An arginine, long and positively charged, sits beside a phenylalanine on one helix of the target, a thioredoxin from Alphaproteobacteria. The binder is a nanobody, and each mutant is compared with the current lead, the best design so far. All structures and effects come from computer prediction, and none has been measured.

Target sequence: MSNLVSISDSDFEVQAIRSDLPVLLDFTASWCAPCKALLPALEDVAAAVAGRGRILKIDVDDNPDLAKRFEVRGVPTLILMKDGEVKERLMGQHSRGKLLAKFEQYIEEAN

Starting nanobody: DVQLQASGGGSVQAGGSLRLSCVASQNVDKFLGIGWYRQVPGSQRERVALIFLKFILYAGSVEGRFTISRDNAKNSIYLQMNNLKPEDSAVYYCRAERLTTYWGQGTQVTVSS

Predicted structure:
Amino acid sequence: MSNLVSISDSDFEVQAIRSDLPVLLDFTASWCAPCKALLPALEDVAAAVAGRGRILKIDVDDNPDLAKRFEVRGVPTLILMKDGEVKERLMGQHSRGKLLAKFEQYIEEAN
Amino acid sequence: DVQLQASGGGSVQAGGSLRLSCVASQNVDKFLGIGWYRQVPGSQRERVALIFLKFILYAGSVEGRFTISRDNAKNSIYLQMNNLKPEDSAVYYCRAERLTTYWGQGTQVTVSS
């Protein structure tokens, strides 16, 4: 059971672009075994940054235009955004510690 | 590679208007985001106006006074700056985002009291 919010093109502006918090976009797909394997780490990071950052799932089959505009070429692809700017692009598997460290970097920058 | 050329800066009295232009070397519809930033010496660059996908964002300090627009046929974006204040004085940069970030050369805006 995932605590991560799934979003689509229709709510992307409010949830990601106009967010006052850094946002990590998880471009994913239902057929993607590495994406499912990454979920526990993403859930741990989401809990660790709660109130200071957000993680949002974007299914590439449900949202092909967003995936195309972000030039997502494979899943999982993680994109960290802050204030309407892309700050990091991470492809493939990453440890919980690395993801948390990346996120914390931009939370502190926002102060 | 993407090249951005900003122009339209100058000196104007407070209350006046200026229009900045930024011409890109490729179609501006291809960018994830494209917009204007400004910087006063000794400070960090701040976002002024941004077109991200189909959405438009403004800094609170310029909302209602500045308008960003896009002309795809001319590969250009513009910043119409009305009711200028001395605190708007800065070097203005256009910025584009696709896979990487591209910056134009700055154009100086000076608003005198």

Residues are numbered sequentially along each chain, with no antibody numbering scheme.

Is L57E, in CDR2, predicted to make the binder–target association less stable? Yes, it becomes less stable. Neither the starting design nor this mutant can be placed reliably on the target, so no contact explains the drop.

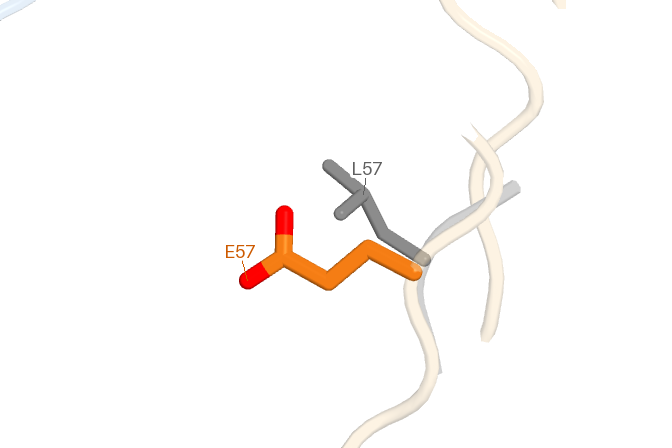
L57E, with the old binder overlaid on the new pose and no target residue near enough to draw; close-ups show old side chains in gray, new ones in orange and target residues in blue. Here and below, any dashes link polar atoms that lie close in one sampled model; the text goes by what most predictions agree on, which may be fewer bonds.

Does G33S, in CDR1, send predicted binding up, down or leave it flat? Up, by a large margin, and this mutant becomes the current lead. The nanobody now has a defined pose, yet Ser33 makes no consistent contact with the target. The effect may be indirect, since serine allows less backbone freedom than glycine and could steady the loop.

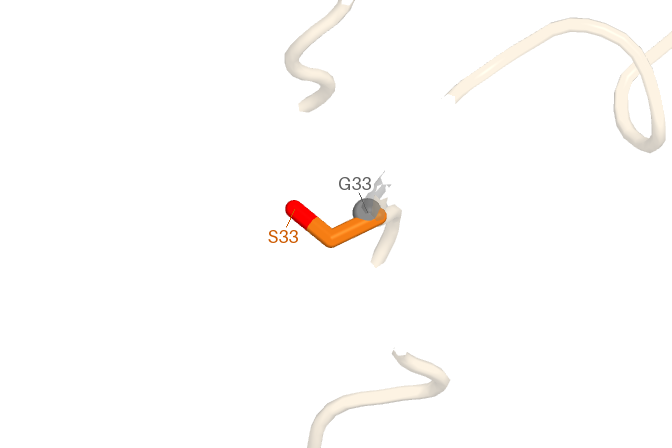
G33S, with no target residue close enough to show.

Is predicted binding gained or reduced with L57D? Greatly reduced. In the lead, Leu57 rests against the target's Ile17, whereas the mutant has no dependable pose. A short, charged aspartate is probably a poor partner for that hydrophobic side chain.

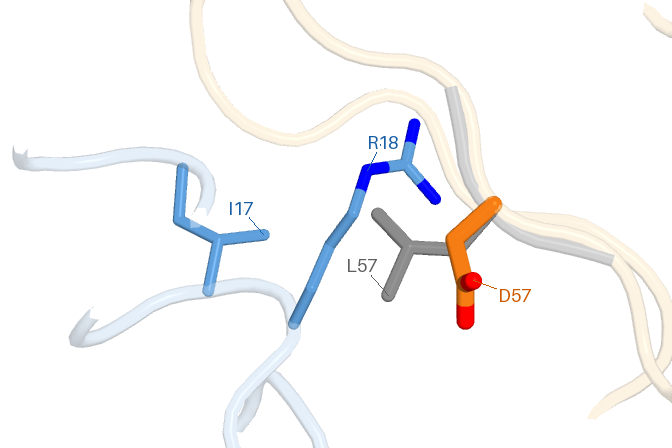
L57D, overlaid on the lead's pose, with the target's Ile17 and Arg18.

Is the F52M/R95K/E97V mutant expected to bind more tightly than the current lead? No, far less tightly, and its placement becomes uncertain. In the lead, Phe52 of CDR2 nestles among the target's Ile17, Phe70, Met81 and Gly84, while Arg95 and Glu97 of CDR3 lie against the target's Glu85 and Val86, respectively. Removing an aromatic ring from such hydrophobic surroundings could be costly, but the three mutations cannot be judged separately.

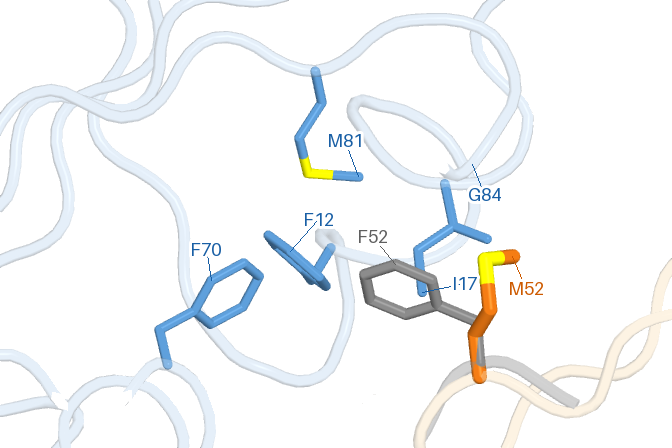
F52M, overlaid on the lead's pose, with the target's Phe12, Ile17, Phe70, Met81 and Gly84.

Does the L53M mutant lose predicted affinity? No, affinity is about the same, and the lead is kept. Leu53 in CDR2 touches the target's Phe12 and Arg69. Methionine keeps Arg69 and trades Phe12 for Leu66, while the binder's Phe52 picks up Phe12. A hydrophobic side chain of similar size seems to serve equally well.

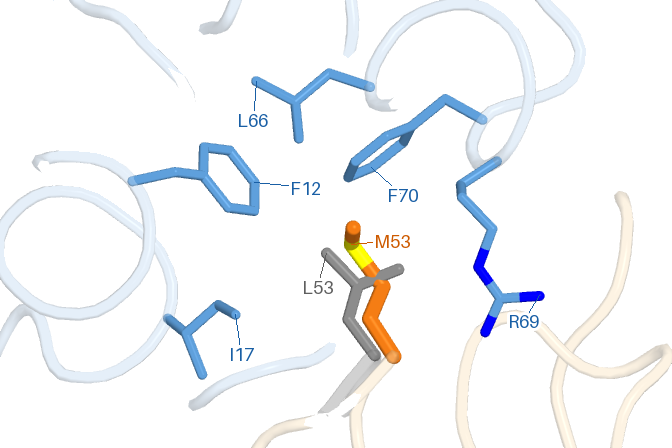
L53M beside the target's Phe12, Ile17, Leu66, Arg69 and Phe70.

Does L53E/E97F/L99Q make the modelled association less stable? Yes, much less, and no reliable pose remains. In the lead, Leu53 meets the target's Phe12 and Arg69, Glu97 its Val86, and Leu99 of CDR3 its Glu71. Two leucines turn polar and an acid turns aromatic, so any of the three could be responsible.

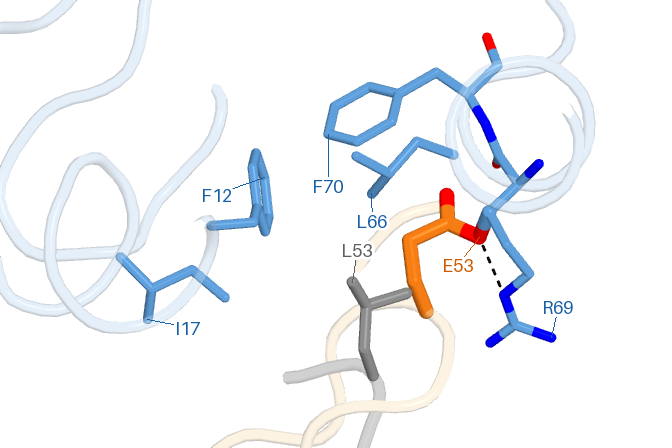
L53E with the target's Phe12, Ile17, Leu66, Arg69 and Phe70.

Up, down or flat: how does L32M, in CDR1, affect predicted binding? Sharply down. Leu32 lies against the target's Phe70, and with methionine the pose is no longer well defined. Both side chains are hydrophobic, so leucine's branched shape may be what matters.

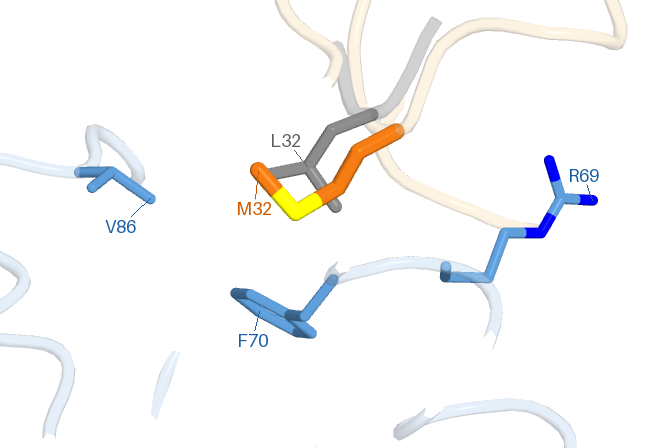
L32M near the target's Arg69, Phe70 and Val86.

Is computed binding gained or reduced with L32N? Reduced, again heavily, with no trustworthy pose. Asparagine branches much as leucine does, but offers the target's Phe70 a polar amide. Together, the two substitutions suggest that this position needs both leucine's shape and its nonpolar surface.

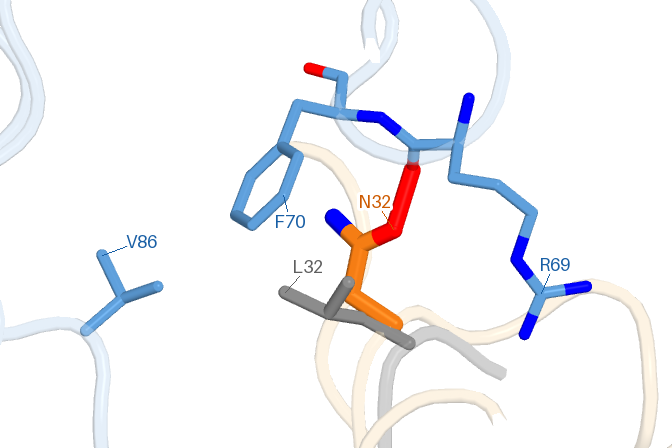
L32N near the target's Arg69, Phe70 and Val86.

Is the E97M mutant predicted to bind more tightly than the current lead? No, far less tightly. Glu97 lies against the target's Val86, which might seem to invite a hydrophobic replacement, yet the mutant cannot be placed with any certainty. Packing alone does not explain this, and the carboxylate may have a polar role that methionine cannot fill.

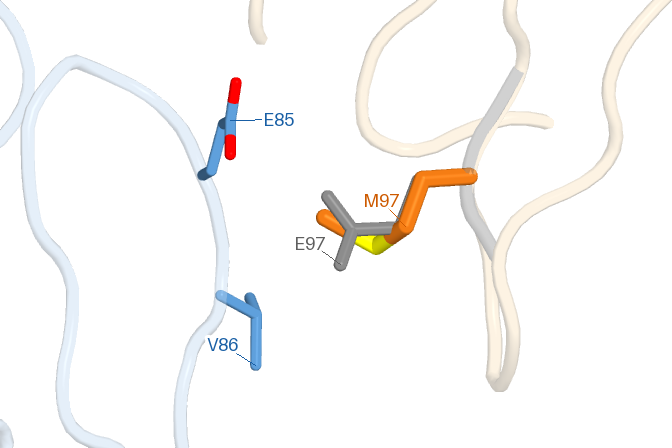
E97M, overlaid on the lead's pose, with the target's Glu85 and Val86.

Does F31M, in CDR1, cost any predicted affinity? No, affinity is essentially preserved, and the lead stays. Phe31 and Met31 both form a backbone hydrogen bond to the target's Arg69. A bond made by the main chain needs no aromatic ring, which probably explains the tolerance.

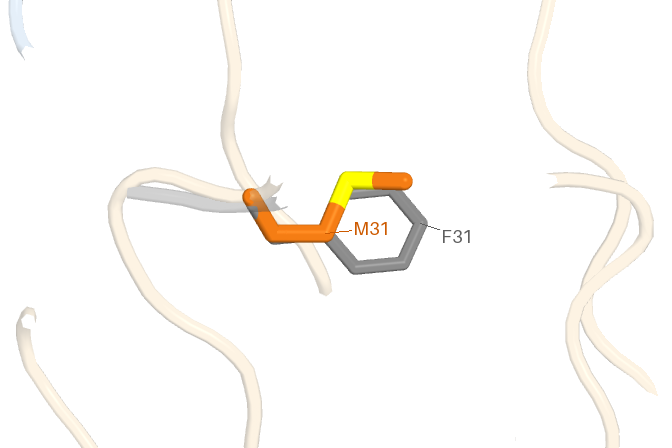
F31M, with no target residue near enough to draw.

Is K54E/I56V/Y58D, all in CDR2, expected to destabilize the association? No, it becomes more stable, and this mutant takes over as the current lead. Lys54 has no lasting target contact, but Glu54 forms a salt bridge with the target's Arg69. Val56 keeps the backbone hydrogen bond that Ile56 makes to the target's Arg18, and neither Tyr58 nor Asp58 engages the target steadily. The new charge pair is a plausible cause, though no mutant tests it alone.

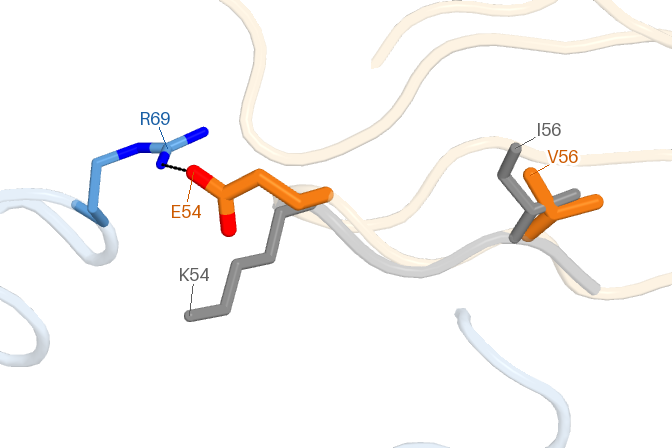
I56V and K54E with the target's Arg69.

With F55D, is predicted binding up, down or flat? Far down, and the pose becomes unreliable. Phe55 in CDR2 leans on the target's Glu13 and Ile17. Aspartate removes the ring and would bring a negative charge near Glu13, both likely drawbacks.

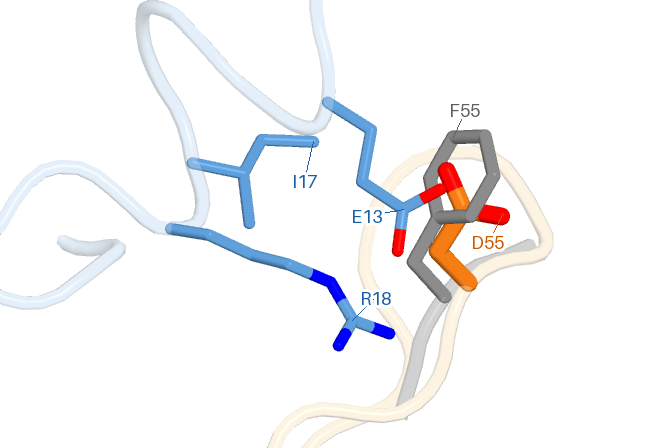
F55D with the target's Glu13, Ile17 and Arg18.

Does L32K/F55W/R98Y gain or reduce modelled binding? It reduces it severely, leaving no settled pose. In the lead, Leu32 touches the target's Phe70 and Phe55 its Glu13 and Ile17, while Arg98 in CDR3 both packs and forms a salt bridge with its Glu71. Lysine puts a charge at an already sensitive position, tryptophan adds bulk, and tyrosine cannot make the salt bridge. Their separate effects are unknown.

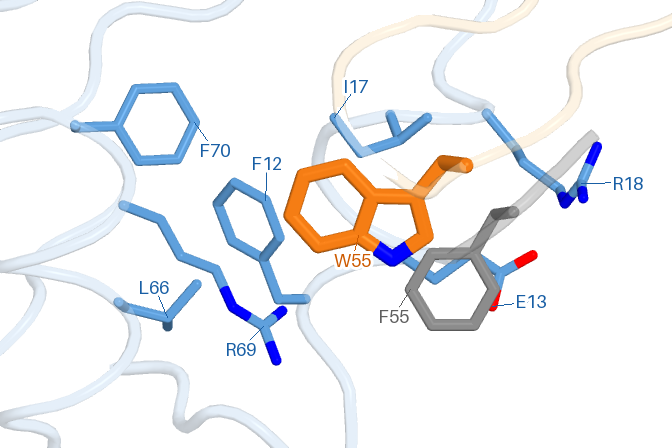
F55W with the target's Phe12, Glu13, Ile17, Arg18, Leu66, Arg69 and Phe70.

Is the D29S mutant expected to bind more tightly than the current lead? No, about as tightly, so the mutation is not kept. Asp29 in CDR1 only grazes the target's Arg69, as does Ser29. An opposite charge on the fringe of the interface apparently adds little.

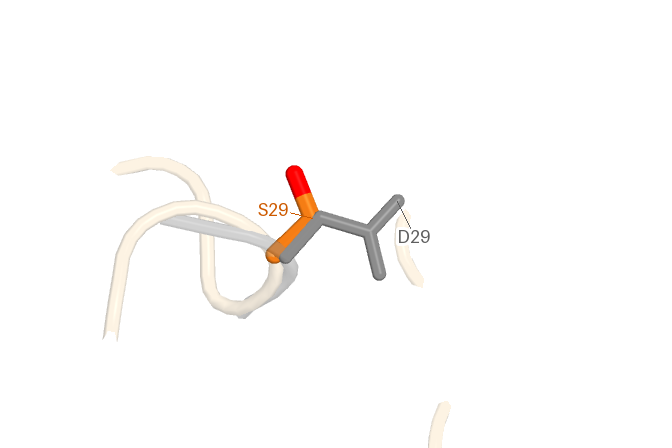
D29S, with no target residue close enough to show.

Does the L50Y mutant lose computed affinity? No, it gains affinity and becomes the current lead. Leu50 in CDR2 touches the target's Gly84. Tyrosine keeps that contact, extends to the target's Glu85 and hydrogen-bonds to the Gly84 backbone, so its ring and hydroxyl both seem useful.

Other contacts shift too. The binder's framework residue Arg47 gains a salt bridge with the target's Glu85 as Arg95 stops packing there. Phe52 leaves the target's Gly84 and reaches its Phe12 and Val86, and Glu97 loses a hydrogen bond to the Val86 backbone. The gain may reflect this whole rearrangement.

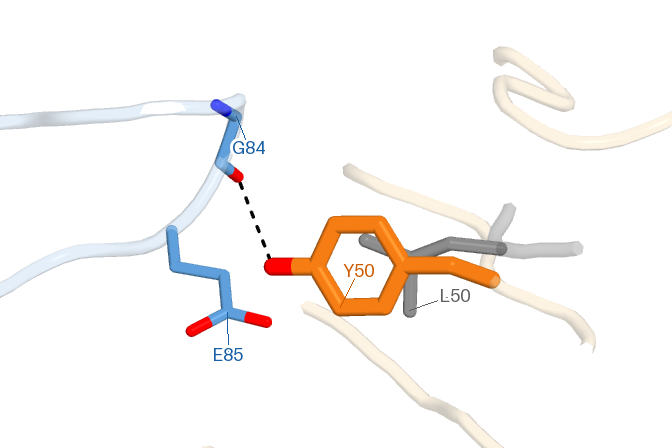
L50Y with the target's Gly84 and Glu85.

Is L53A predicted to make the association less stable? Yes, much less stable. Alanine still touches the target's Arg69 but loses leucine's contact with its Phe12. The binder's Leu32 now meets Arg69, while Phe31 loses its backbone hydrogen bond to that residue. Since methionine is tolerated here, the position probably needs hydrophobic bulk.

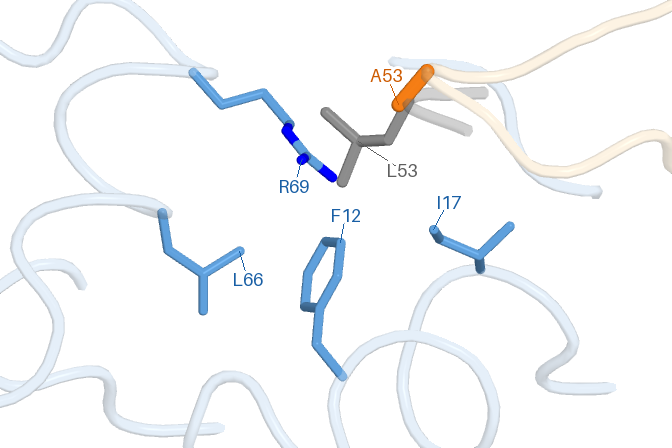
L53A with the target's Phe12, Ile17, Leu66 and Arg69.

The best design overall carries G33S/L50Y/K54E/I56V/Y58D. It has a confidently modelled interface and is predicted to bind far better than the starting nanobody.

Final nanobody: DVQLQASGGGSVQAGGSLRLSCVASQNVDKFLSIGWYRQVPGSQRERVAYIFLEFVLDAGSVEGRFTISRDNAKNSIYLQMNNLKPEDSAVYYCRAERLTTYWGQGTQVTVSS

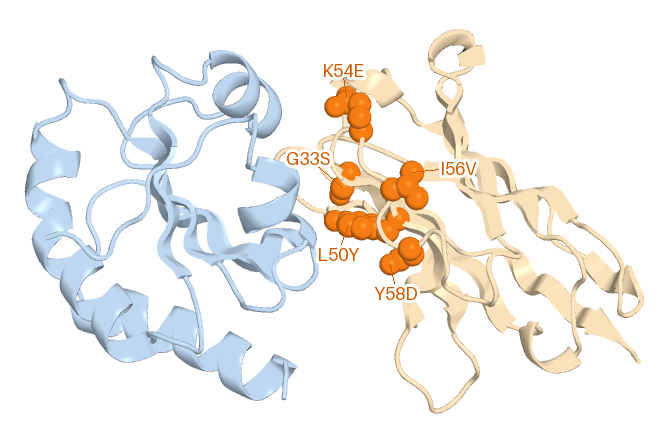
The final complex, with the target in pale blue, the binder in pale orange and side chains that differ from the start as orange spheres.

The predictions favor a binder that covers the target's Phe12, Ile17, Phe70 and Met81 with hydrophobic side chains. These are Leu32, leucine or methionine at 53, Phe55 and Leu57, along with the central Phe52, which is never mutated alone. Ser33 is strongly favored despite making no steady contact.

Around that patch, the predictions favor polar partners: Tyr50 for the target's Gly84 backbone, and Glu97 beside its Val86. The modelled interface also pairs Glu54 with the target's Arg69, Arg98 with its Glu71, and Arg47 and Tyr37 with its Glu85, although none of these is tested singly. Binder positions 29 and 31 accept the substitutions tried.

The changes to avoid, on these predictions, are acids at 55 or 57, alanine at 53, methionine or asparagine at 32, methionine at 97 and a return to glycine at 33.